Nanobody substitutions against a putative Se/S carrier protein

The target was the putative Se/S carrier protein-like domain-containing protein from Halanaerobiales.

Target sequence: MFEEEYKLIVFDSTHHSLTAEDILKDAGYKIMMVPVLPEISADCGIAIKLEKQVKTTKLLGKLNKKGIELAGLYQVLVEKKEKKIKRLD

Starting nanobody, numbered sequentially rather than by an antibody scheme: QLQLVESGGGLVQAGGSMRLSCAASRNIINNIMGWHRQAPGKQRELVAKIFESKAHYADSVKGRFTISRDNTKNTVYLQMNSLKVEDTAVYYCAARVLGTPDYYWGQGTQVTVSS

All structures and binding changes described here are computational predictions, not experimental observations.

The first mutant carried E52Q in CDR2, where the glutamate had no steady contact with the target. Predicted binding was essentially unchanged. The glutamine found no partner either, suggesting that the charge mattered little here, and the starting design remained the parent.

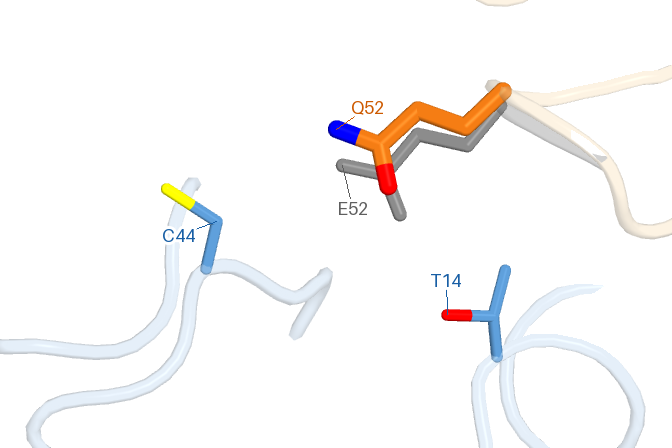
E52Q near target T14 and C44, with the old side chain in gray, the new one in orange and target residues in blue. These views use one predicted model apiece and draw its polar contacts as dashes; the text goes by what most predictions agree on, which may be fewer bonds.

L98R replaced a CDR3 leucine that lay against target M33, V34, P35 and I46. The modelled interaction stayed about as strong, and leucine was kept. Arginine traded the M33 contact for a hydrogen bond to the backbone of target G45, while binder I32 lost target L18 and M33. The gain and losses may have cancelled.

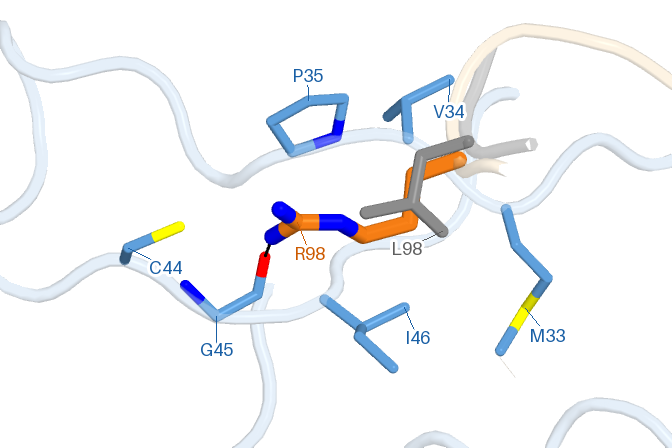
L98R beside target M33, V34, P35, G45 and I46.

R96E reversed a charge in CDR3, where the arginine formed a salt bridge with target E21 but sat close to the positive target K25. Predicted binding improved, and this mutant became the parent. The glutamate paired with K25 and touched target M33, while binder Y103 lost its hydrogen bond to K25. The new contacts apparently outweighed that loss and any repulsion from E21.

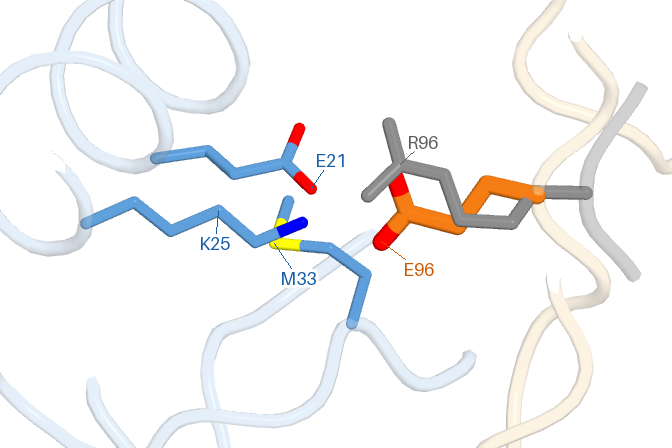
R96E with target E21, K25 and M33.

E96Q then neutralized that glutamate, which contacted target K25 and M33. The modelled interaction got weaker, so E96 stayed. Glutamine hydrogen-bonded to target E21 but gave up both earlier contacts, and binder framework residue L46 lost target D22. A neutral hydrogen bond seemed a poor exchange for the salt bridge and packing.

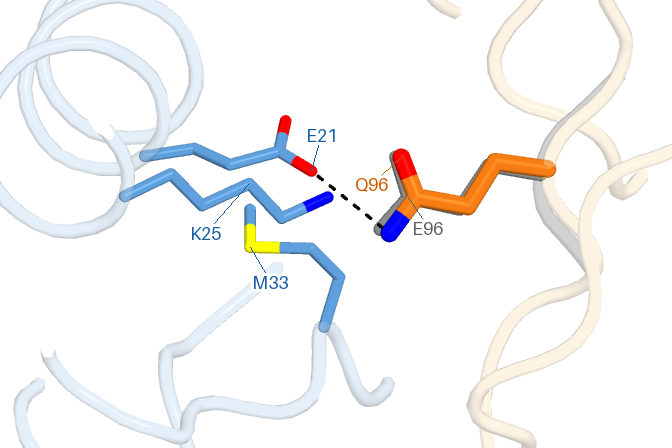
E96Q with target E21, K25 and M33.

F51R/Y103V changed a CDR2 phenylalanine resting on target T14, L18 and I46, and a CDR3 tyrosine that grazed target K25. By the model, this mutant was far less likely to bind, and it was dropped. No reliable pose emerged. Placing a charge on a largely nonpolar patch was a plausible cause, though the two substitutions were not separated.

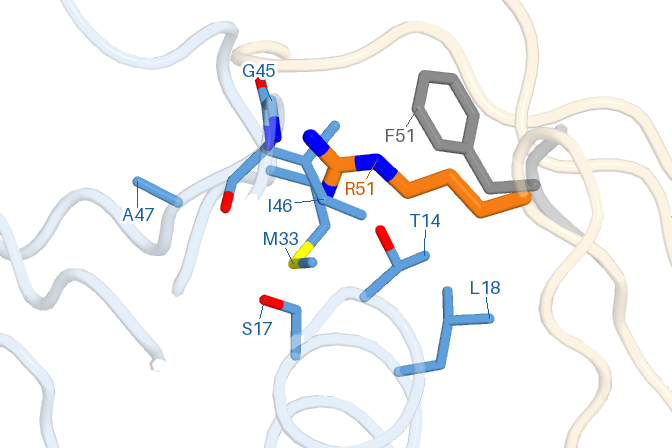
F51R laid onto the parent's pose, among target residues including T14, L18, M33 and I46.

A55I enlarged a CDR2 alanine whose backbone hydrogen-bonded to target H15. Predicted binding was reduced, and alanine was retained. The hydrogen bond survived and binder I32 gained target I46, but binder F51 lost target T14 and binder E96 lost target M33. The branched side chain may have shifted how the loops sat.

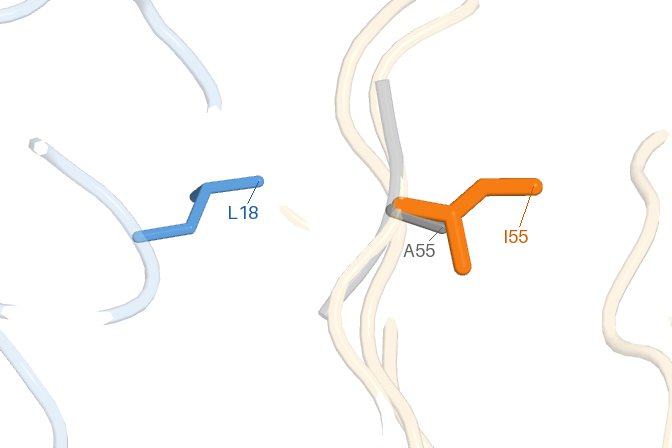
A55I near target L18.

I32T/H56T put threonines in CDR1 and CDR2. The isoleucine had touched target L18 and M33, while the histidine lay against target L18, T19 and D22 and hydrogen-bonded to the last two. Predicted binding fell sharply, and the parent stood. The model could not place this mutant with confidence. Threonine was perhaps too short to preserve either set of contacts, but neither substitution could be blamed alone.

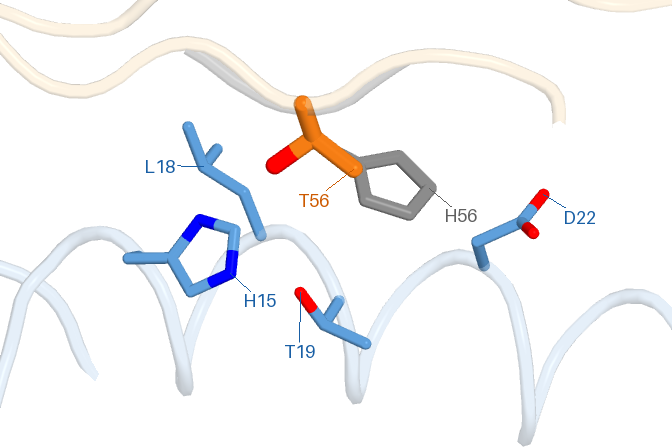
H56T laid onto the parent's pose, with target H15, L18, T19 and D22.

F51Y added a hydroxyl to the CDR2 ring that covered target T14, L18 and I46. This made little difference to predicted binding, and phenylalanine stayed. Tyrosine met the same residues, suggesting that the ring did the work and the hydroxyl was merely tolerated.

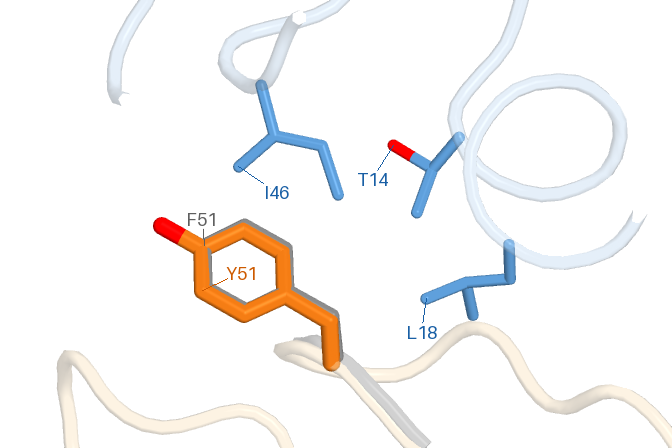
F51Y against target T14, L18 and I46.

I32M exchanged the CDR1 isoleucine on target L18 and M33 for a longer, unbranched side chain. The modelled interaction became much weaker, and the mutant was set aside. Methionine kept both contacts, although binder F51 lost target L18. That loss hardly explained so large a drop; the site may depend on isoleucine's particular shape.

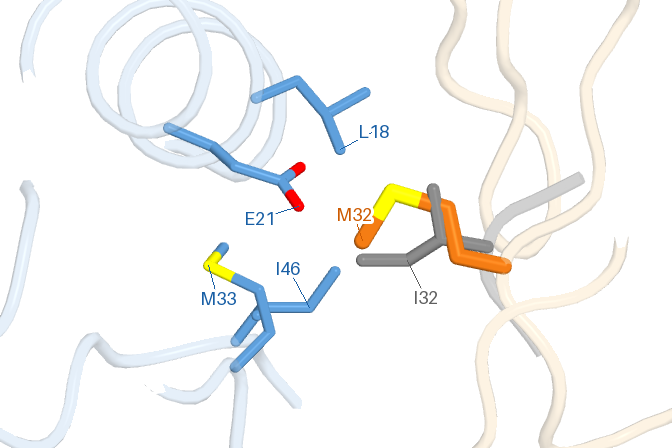
I32M with target L18, E21, M33 and I46.

I32L/T100I altered the same isoleucine, on target L18 and M33, along with a CDR3 threonine that only brushed target M32. The model rated the pair less likely to bind, and neither was kept. Leucine held L18 but lost M33, and the new I100 still made only glancing contact. Binder P101 gained packing against target M32, and binder Y103 a hydrogen bond to target K25. A poorer fit at position 32 seemed the likelier cause, though it was not isolated.

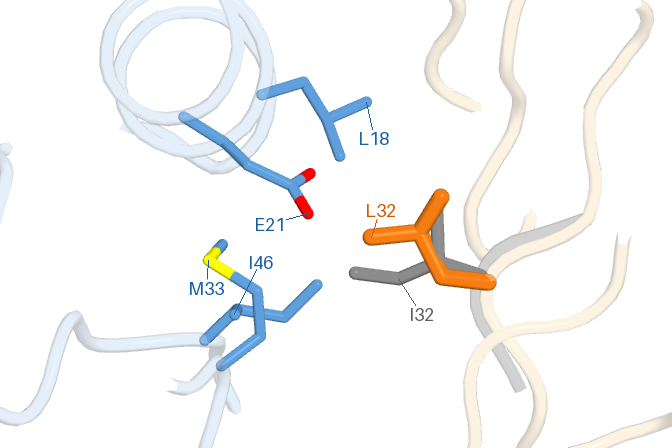
I32L with target L18, E21, M33 and I46.

P101D replaced a CDR3 proline at the edge of target M32. Predicted binding held level, and the parent was retained. Aspartate engaged M32 no more closely, as might be expected of a charge beside a nonpolar side chain. Target D22 gained a salt bridge with binder K49 but lost packing against binder L46 and H56, possibly an even trade.

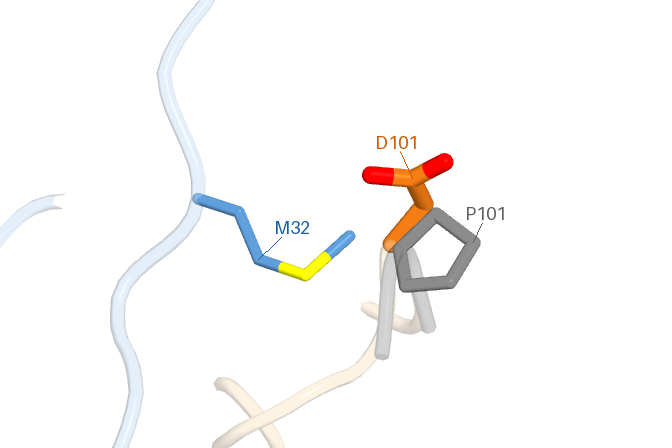
P101D near target M32.

E52N shortened and neutralized the CDR2 glutamate, which in this parent lightly touched target T14. The mutant was about as likely to bind, by the model, and was not adopted. Asparagine made no lasting contact, again suggesting a peripheral position.

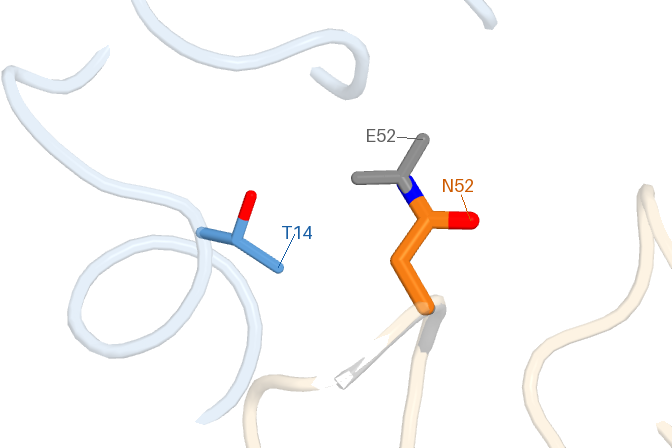
E52N near target T14.

F51N put a small amide in place of the CDR2 ring on target T14, L18 and I46. Predicted binding was greatly reduced, so F51 remained. There was no dependable pose to inspect. Since tyrosine had been tolerated, the likely cause was the loss of a broad aromatic surface over this patch.

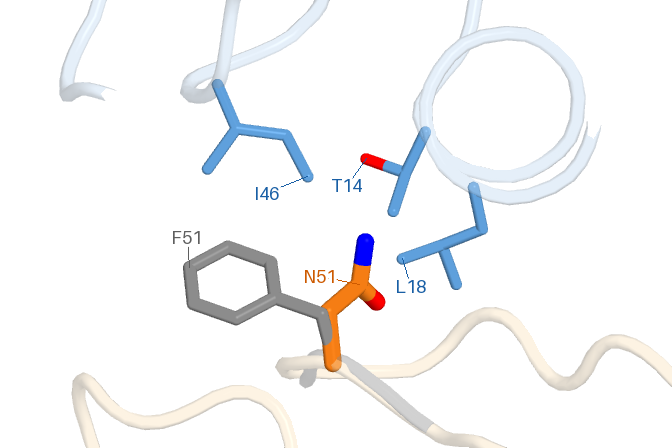
F51N laid onto the parent's pose, with target T14, L18 and I46.

E96M/T100W changed two CDR3 residues: the glutamate that paired with target K25 and touched target M33, and the threonine that skimmed target M32. A much weaker modelled interaction followed, and both were discarded. Methionine lay against target E21 and M33, while tryptophan scarcely reached M32. Binder I32, P101 and Y103 gained contacts with target I46, M32 and E21 respectively, and binder H56 lost its packing against target D22. Loss of the K25 salt bridge probably contributed, as with E96Q, but the tryptophan may have had its own cost.

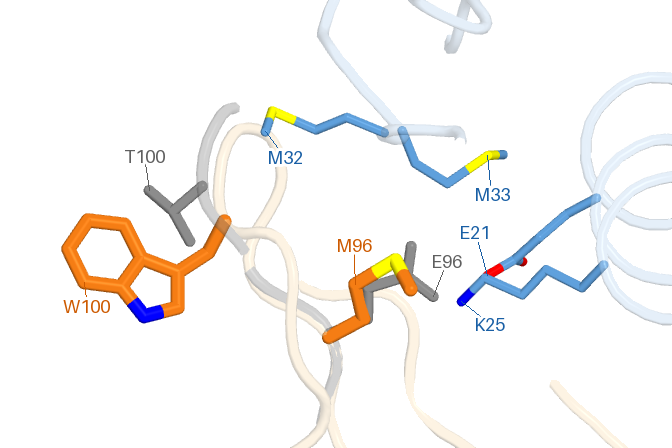
E96M/T100W with target E21, K25, M32 and M33.

K54L/V97P replaced a CDR2 lysine lying on target T14 and a CDR3 valine with no steady target contact. Predicted binding was about the same, and the parent stayed. Leucine kept T14, and proline just reached target M33. Binder K49 gained a salt bridge with target D22, and binder P101 settled against target M32. These gains may have been offset as binder L46, F51 and A55 lost contacts with target D22, L18 and H15 respectively.

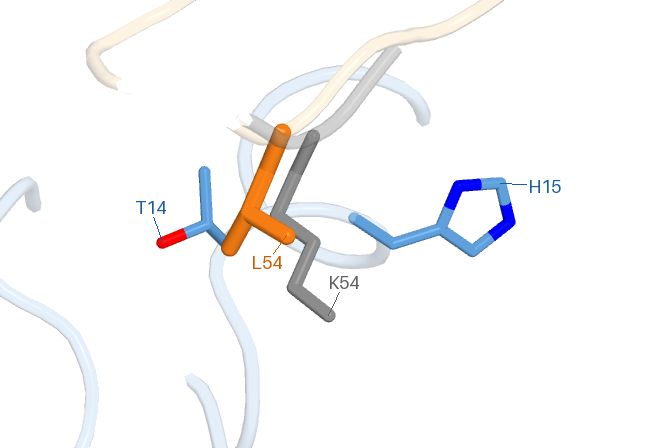
K54L with target T14 and H15.

K54V placed a short, branched side chain at the same CDR2 position over target T14. The modelled interaction got stronger, and K54V joined R96E in the parent. Valine touched both T14 and target H15, and binder P101 gained packing against target M32. Binder A55 lost its backbone hydrogen bond to H15, and binder H56 its packing against target D22. Valine's compact shape probably suited this part of the helix, where neither lysine nor leucine had packed against H15.

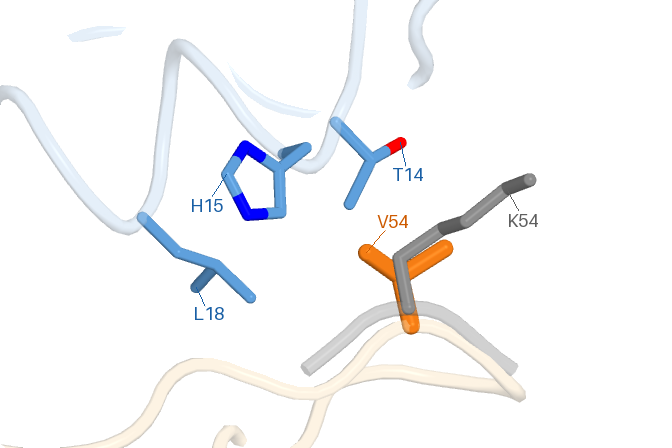
K54V with target T14, H15 and L18.

V97P/P101W changed the CDR3 valine, still without a steady partner, and the proline now resting on target M32. By the model, this mutant was more likely to bind, and it became the parent. Tryptophan spread across target K30, I31 and M32, while the new P97 made no steady contact. Binder L98 gained target V34, and binder E96 lost target M33. The broad indole ring offered a plausible explanation, but proline may also have shaped the loop, so the credit belonged to the pair.

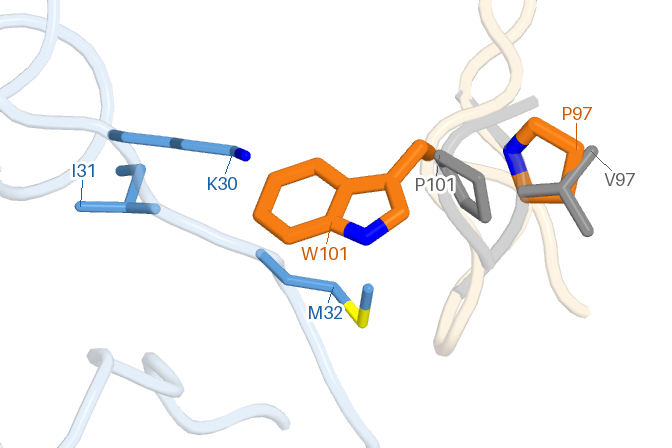
V97P/P101W with target K30, I31 and M32.

I32F/L98F introduced rings at the CDR1 isoleucine on target L18 and M33 and the CDR3 leucine on target M33, V34, P35 and I46. Predicted binding dropped steeply, and the parent was kept. Both rings retained those contacts, and F32 added I46. Binder L46 and H56 gained packing against target D22, and binder V54 reached L18 as binder F51 lost it. The mostly added contacts did not explain the drop, though crowding was possible.

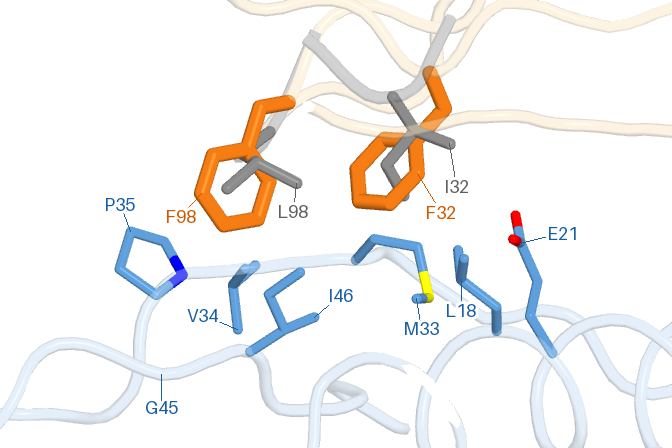
I32F/L98F among target residues including L18, M33, V34, P35 and I46.

The best design overall was K54V/R96E/V97P/P101W, with a confidently modelled interface and far better predicted binding than the start.

Final sequence: QLQLVESGGGLVQAGGSMRLSCAASRNIINNIMGWHRQAPGKQRELVAKIFESVAHYADSVKGRFTISRDNTKNTVYLQMNSLKVEDTAVYYCAAEPLGTWDYYWGQGTQVTVSS

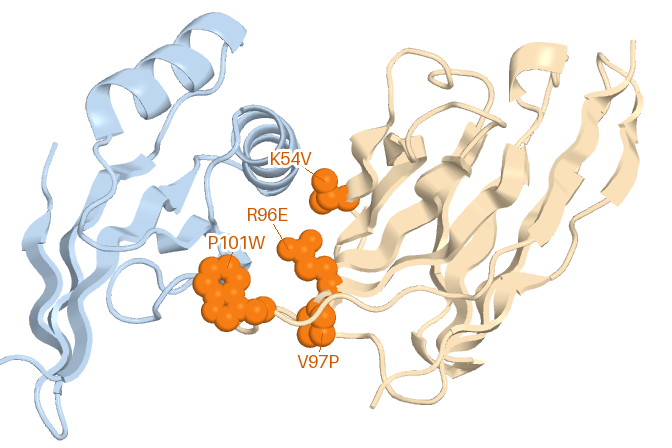
The final complex, with the target in pale blue, the binder in pale orange and the K54V/R96E/V97P/P101W side chains as orange spheres.

The predictions favored a closely fitted nonpolar center over target L18, M33 and I46, with isoleucine at binder position 32 and phenylalanine or tyrosine at 51. Along the target helix, they favored a compact valine at binder 54, against T14 and H15, and a glutamate at binder 96, paired with K25. Binder K49 formed salt bridges with target E21 and D22, and binder H56 hydrogen-bonded to target T19 and D22, though neither was tested alone. Along the target strand, binder L98 covered M33 through P35, and binder G99 made a backbone hydrogen bond with M33. Tryptophan at binder 101, introduced together with proline at 97, extended the interface across target K30 through M32.

The predictions argued against methionine at binder 32, a small polar residue at 51, isoleucine at 55 and a neutral residue at 96. Every mutant that replaced I32 fared worse in the model, as did the one carrying arginine at 51, whereas substitutions at 52 made little difference. Matching shape and charge appeared to count for more than adding bulk or contacts.